The starting design is a 68-residue minibinder modelled against a DUF488 domain-containing protein from an unclassified member of Candidatus Gracilibacteria.

Target sequence: MKVIYSIGHSTRTIQEFLFELNSVEFAYLIDVRSSPYSRFVPQYNKNRLQELFGSKYIFMGESLGGLDDEISYEKFMFGVDKLTALAKDYTVVFFCSEKDYKKCHRFYKITPELEIRGFKVIHL

Starting design: QQPPAKKRSKAKQIFLRLLDLLIKNKGDGIDISILANMTLEEFEEIVSKNPDADDEELIKLAKKKKKQ

Here is the predicted structure of the unmutated complex.
Amino acid sequence: MKVIYSIGHSTRTIQEFLFELNSVEFAYLIDVRSSPYSRFVPQYNKNRLQELFGSKYIFMGESLGGLDDEISYEKFMFGVDKLTALAKDYTVVFFCSEKDYKKCHRFYKITPELEIRGFKVIHL
Amino acid sequence: QQPPAKKRSKAKQIFLRLLDLLIKNKGDGIDISILANMTLEEFEEIVSKNPDADDEELIKLAKKKKKQ
């Protein structure tokens, strides 16, 4: 059974986030936030994460984001197709802002579809 | 019965095929990242503007569009 990991960044420092994230040896970090920019947690802005993680950082918020109904079923499924294509051969971690996975779309929207496709999802 | 969105479906199929080829051929991690970071809309634009492009050319165009 293939495993996919998820994590939430909350307001933590980058160091605190990395401590938990590095409990997993991952190839790709997948950002599923609808908005990857915030003046409240600028350490998690897309530009900063691209600098830190380089080619390991992938933004998929346009298809897998949790905000609003603009994301069609077809677009959402395309995002899941991309995520699972990577996850078949690589260890991936997808993340949003909310630390409590039960309150985040990664749990109530994305995870059910990954499980249907045969992946076990571990929420860090 | 609603008619299918044939152009979007074709671009989606091409995208996923290219991504799978890069992954299975142990392609450059930068190439995988570039394609994986691309939206379907961005890729549809590339395909629509380059209807005769082969797989190698589409990958080059994707890299050019995402180049910084």

The binder's first helix lies along a target helix, with F15, L16, L19 and I23 covering the stretch from target F78 to D89. Its second helix meets target Y28, S55 and the strand carrying I58 and F59, while its third starts beside target F78 and K75. All structures here are computed, as is every verdict on whether a mutation helps, harms or leaves binding alone; nothing is measured.

## Trial 1

Changing I to S at position 32 and M to E at position 38 is predicted to weaken binding greatly. Binder I32 originally rests against target Y28 and Y90, and the backbone of M38 hydrogen-bonds to target K82. The variant cannot be placed reliably, so its contacts are unknown. Losing a hydrophobic side chain beside two aromatic rings may be costly, but either mutation could be responsible.

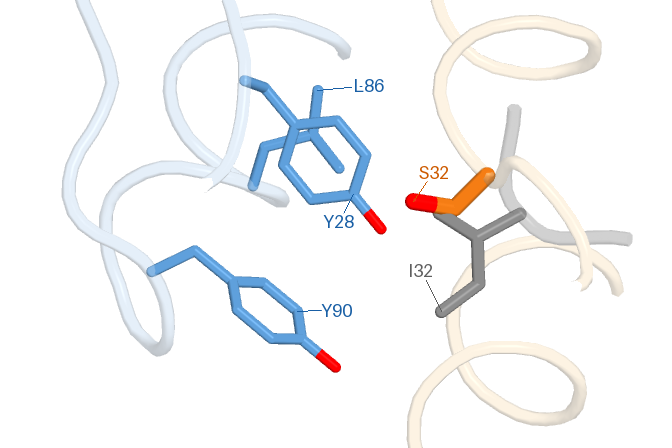
I to S at position 32 near target Y28, L86 and Y90, with the variant overlaid on the earlier pose (old side chain gray, new orange, target blue). Dashes in these pictures mark polar contacts in a single prediction; the text counts only contacts that most of the models share.

## Trial 2

I to E at position 30, in the binder's second helix, is predicted to strengthen binding. Both side chains only graze target S55, so the contacts do not explain the gain. This variant becomes the running best.

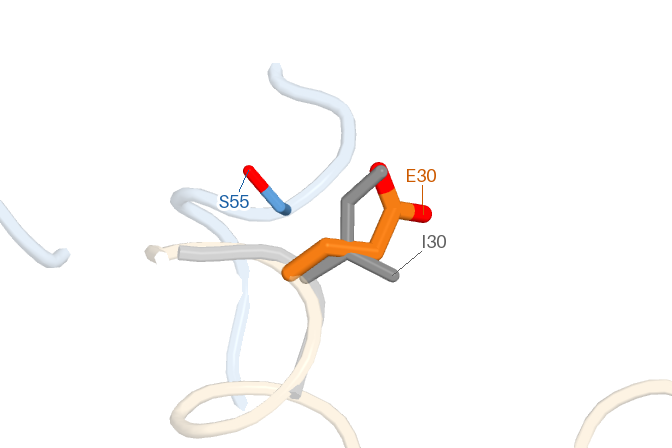
I to E at position 30, beside target S55.

## Trial 3

S to E at position 33 is predicted to be deleterious. The small serine hydrogen-bonds to the backbone of target S55. Glutamate touches S55 and I58 but loses that bond, probably because its side chain cannot donate one. Binder I32 also leaves target Y90, and binder D20 ends up near the similarly charged target D89. S33 stays.

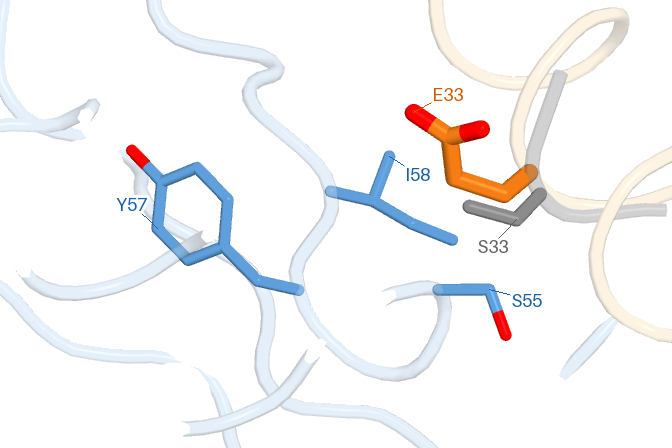
S to E at position 33, with target S55, Y57 and I58.

## Trial 4

Together, G to N at position 29 and M to D at position 38 are predicted to weaken binding. Locally, both add contacts. Binder N29 hydrogen-bonds to target Y28, which glycine only brushes. D38 forms a salt bridge with target K82 and hydrogen bonds with F59, E62 and S63.

On the first helix, however, binder F15 loses target F78 and K82, and binder K12 loses its salt bridge with target D81. The new polar contacts seem not to make up for this, and neither mutation is kept.

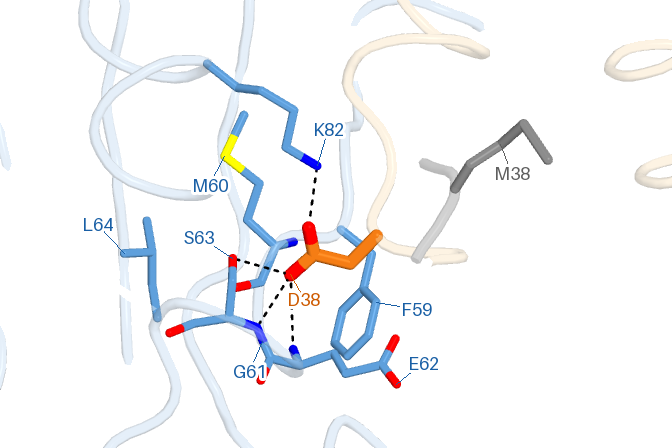
M to D at position 38 among target F59 to L64 and K82, with the old binder overlaid on the new pose.

## Trial 5

A large loss of binding is predicted for F to W at position 15 combined with K to E at position 24. Tryptophan keeps the phenylalanine's contacts with target F78 and K82, though nearby contact with target L86 passes from binder I23 to L19. Binder K24 has a salt bridge with target D89 in the running best, whereas E24 finds no lasting partner. The charge reversal is a plausible cause, but the bulkier ring may contribute. Both are dropped.

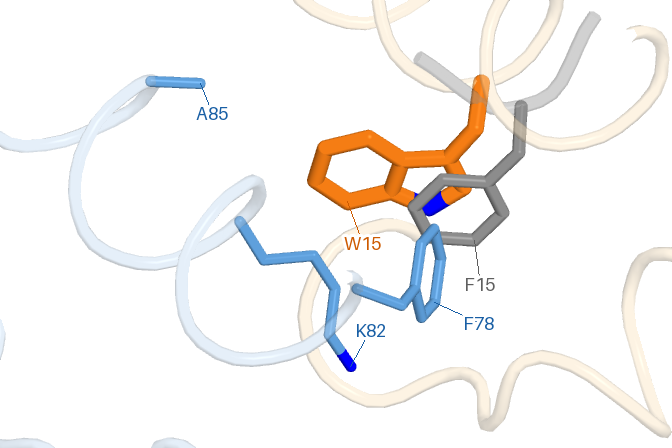
F to W at position 15, with target F78, K82 and A85.

## Trial 6

The pairing of L to R at position 19 with E to D at position 41 is predicted to be strongly deleterious. Beforehand, binder L19 leans on target K82 and binder E41 forms a salt bridge with target K75. Afterwards, the model settles on no trustworthy arrangement. Arginine might repel K82 and aspartate might fall short of K75, but the two effects cannot be separated. The running best is unchanged.

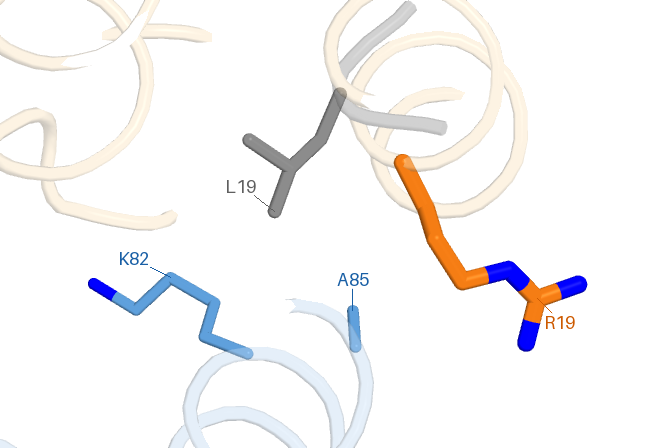
L to R at position 19 near target K82 and A85, with the variant overlaid on the earlier pose.

## Trial 7

N to E at position 37 with M to V at position 38 is predicted to be beneficial. Binder N37 touches target I58 and hydrogen-bonds to the backbone of Y57 and F59. Glutamate gives up the Y57 bond but keeps the F59 bond, lies against both I58 and F59, and adds a salt bridge with target K46. V38 retains methionine's backbone hydrogen bond to target K82.

The new charge pair is an appealing explanation, although valine may share the credit. Both mutations enter the running best.

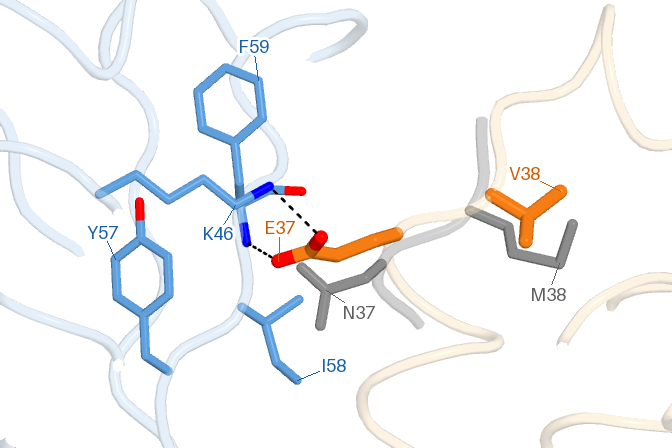
N to E at position 37 and M to V at position 38, with target K46, Y57, I58 and F59.

## Trial 8

On its own, E to D at position 37 is predicted to weaken binding sharply. Aspartate has the same charge but is one carbon shorter, and it makes only glancing contact with target K46, I58 and F59. The salt bridge and hydrogen bond disappear, as does the contact between binder I32 and target Y28. Charge evidently needs enough reach to be useful here, and E37 remains.

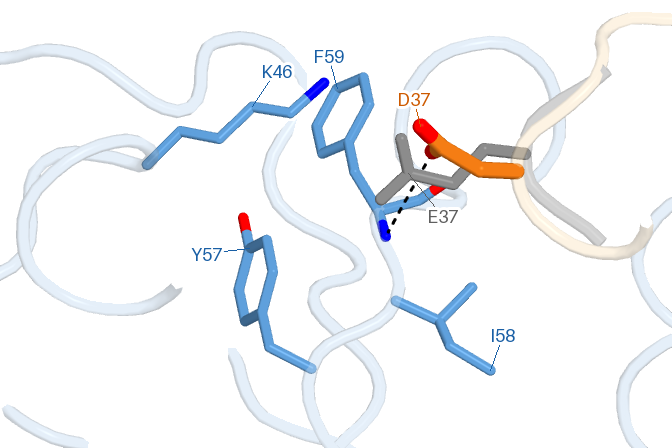
E to D at position 37, with target K46, Y57, I58 and F59.

## Trial 9

With A to G at position 36 and E to W at position 37, predicted binding is much weaker. Binder G36 keeps the backbone hydrogen bond to target K82 but lacks the methyl group that meets target I58. W37 spreads over target K46, Q50, Y57, I58 and F59, trading the hydrogen bond to the F59 backbone for one to Y57 and losing the salt bridge. Broader contact apparently cannot offset these losses, and glycine may also loosen the helix. Neither is retained.

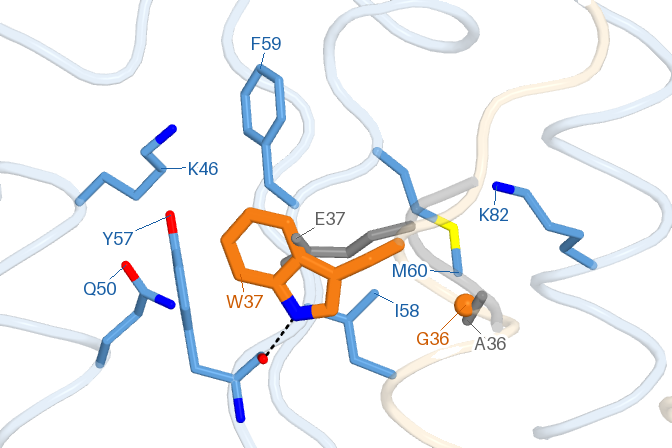
A to G at position 36 and E to W at position 37, with target K46, Q50, Y57 to M60 and K82.

## Trial 10

I to K at position 23 is predicted to be neutral. The binder's isoleucine sits against target A85, L86, D89 and Y90. Lysine still lies along D89 and Y90, and adds a salt bridge with D89 and a hydrogen bond to the A85 backbone. Meanwhile, binder L19 shifts from target K82 to L86, and binder E41 loses its bridge to target K75. Gains and losses seem to cancel, and the running best keeps I23.

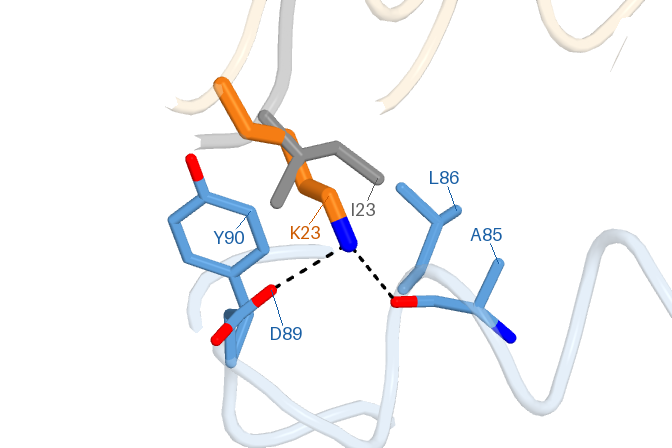
I to K at position 23, with target A85, L86, D89 and Y90.

## Trial 11

Binding is predicted to weaken with E to Q at position 30 plus E to F at position 41. Binder Q30 skims target S55 just as glutamate does, while F41 gives up the salt bridge with target K75 and gains no stable contact. That bridge also vanishes in the neutral trial 10, so its loss may not be the whole cause. Both glutamates are kept.

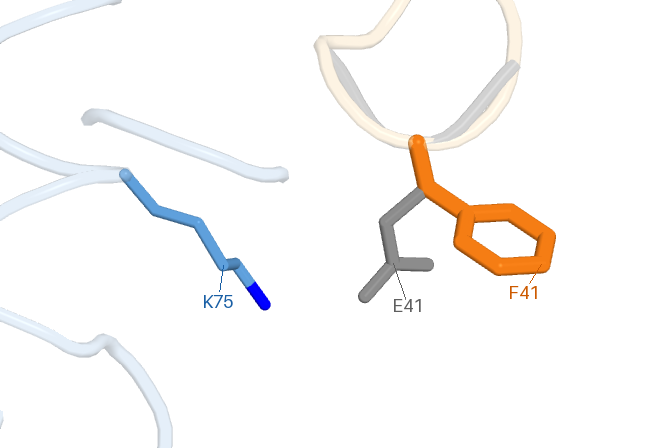
E to F at position 41, near target K75.

## Trial 12

L to E at position 40, made alongside D to S at position 54, is predicted to be deleterious. Binder L40 meets target E74 and F78 from the third helix, whereas E40 touches only F78. A carboxylate is probably a poor neighbor for an aromatic ring and another acid. Loop position 54 has no persistent target contact in either form, though an indirect effect is possible. The pair is discarded.

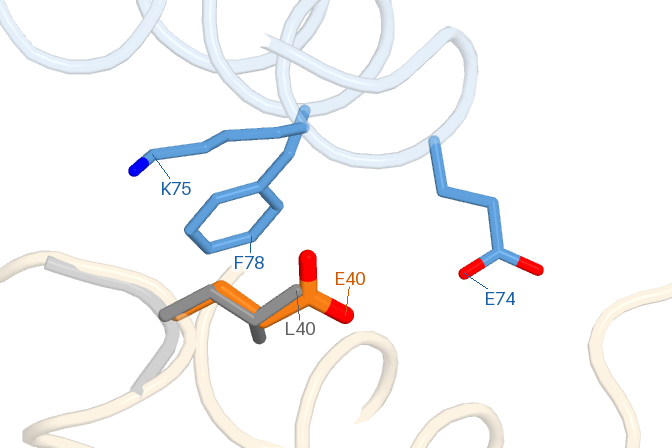
L to E at position 40, with target E74, K75 and F78.

## Trial 13

E to K at position 37 is predicted to weaken binding severely. The binder's lysine touches only target I58, losing the salt bridge with K46 and all contact with F59. Binder I32 again parts from target Y28. Lysine is long enough but would be expected to repel K46, so this result and the aspartate result suggest that the site needs both length and negative charge. E37 stays in place.

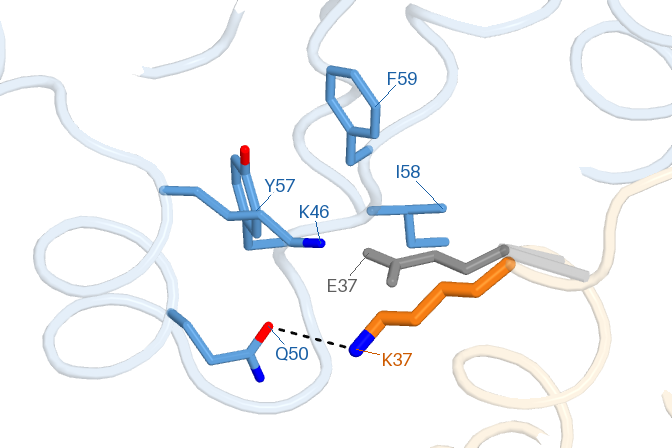
E to K at position 37, with target K46, Q50, Y57, I58 and F59.

## Trial 14

Combining Q to S at position 2 with I to K at position 23 is predicted to leave binding about the same. Position 2, in the binder's N-terminal tail, stays free of the target either way. K23 again exchanges isoleucine's contact with target L86 for polar bonds to A85 and D89, and binder L19 again moves to L86. Neither mutation is carried forward.

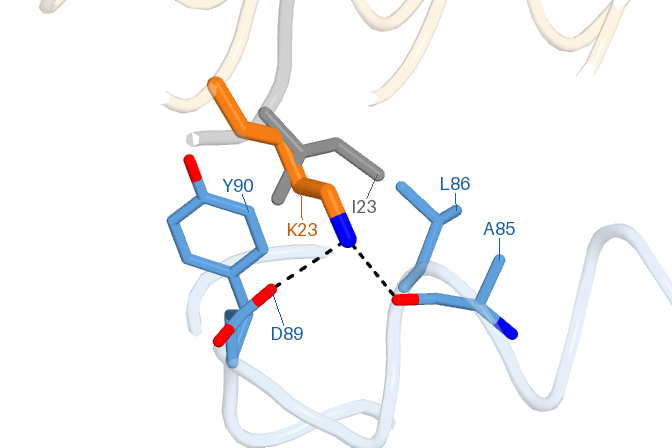
I to K at position 23, shown against target A85, L86, D89 and Y90.

## Trial 15

K to R at position 12 together with I to K at position 23 is predicted to strengthen binding. Binder K12 touches target F78 and forms a salt bridge with D81. Arginine's broad charged group bridges both E74 and D81, and its side chain lies against M77 and F78. Binder R8 also pairs with D81, although both arginines come near the positive target R117.

K23 bonds to target A85 and D89 as before, while binder L19 loses target K82 and binder I32 loses target Y28. Since K23 alone is predicted to be neutral, R12 probably drives the gain, perhaps with its help. Both join the running best.

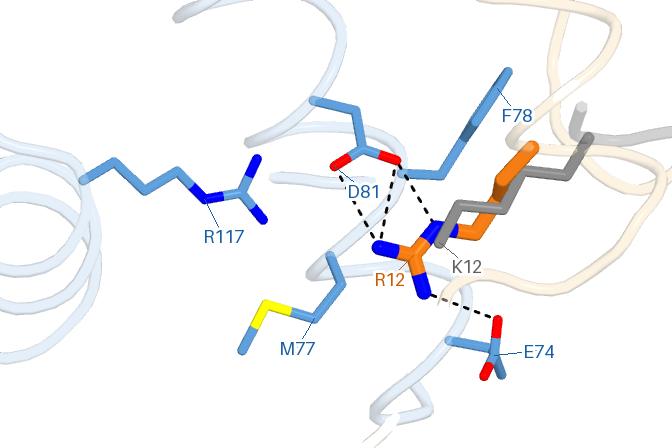
K to R at position 12, with target E74, M77, F78, D81 and R117.

## Trial 16

R to F at position 8 with A to L at position 36 is predicted to be highly deleterious. Binder F8 loses arginine's salt bridge with target D81 and scarcely reaches it. L36 keeps alanine's contacts and extends to target M60 and L86. Elsewhere, binder R12 loses its bridge to target E74, S33 its hydrogen bond to target S55, and E37 its contact with target I58. Leucine may crowd the second helix, but the lost charge could matter as much. Both are set aside.

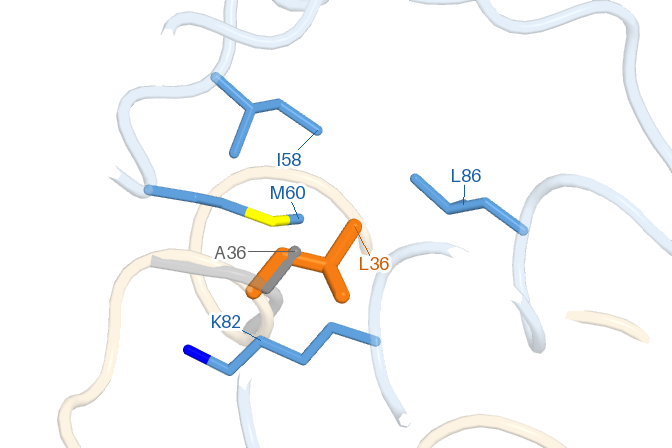
A to L at position 36, with target I58, M60, K82 and L86.

## The final design

The best design overall comes from trial 15 and carries R12, K23, E30, E37 and V38. Its interface is modelled with confidence, and it is predicted to bind much more strongly than the starting design.

Final sequence: QQPPAKKRSKARQIFLRLLDLLKKNKGDGEDISILAEVTLEEFEEIVSKNPDADDEELIKLAKKKKKQ

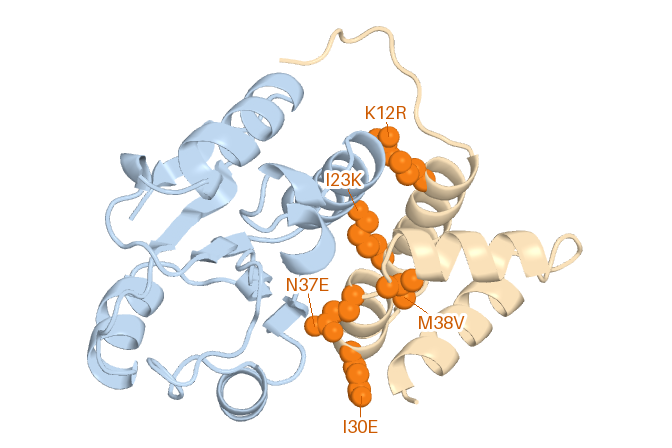
The whole final complex, with the target pale blue, the binder pale orange and the side chains that differ from the start as orange spheres.

## What this target wants

The predictions favor a binder that engages both the target helix from E74 to D89 and the strand around I58. Along the helix, they favor arginine at binder position 12, spanning target E74 and D81, with R8 nearby and hydrophobic F15 and L40 against target F78. Binder position 23 accepts isoleucine or lysine beside target D89 and Y90.

At the strand, the clearest preference is for glutamate at binder position 37, which reaches target K46 while bonding to the F59 backbone. Aspartate and lysine both fare far worse. The predictions also favor serine at 33 for its hydrogen bond to target S55, and glutamate at 30 for reasons the contacts do not reveal. The best design keeps I32 against target Y90, with A36 and V38 offering their backbones to target K82.

Evidence from paired mutations is less certain, but it argues against acids at binder positions 24, 38 and 40, arginine at 19, and changing the size of A36. Extra contacts in one place are not favored when established ones are lost elsewhere.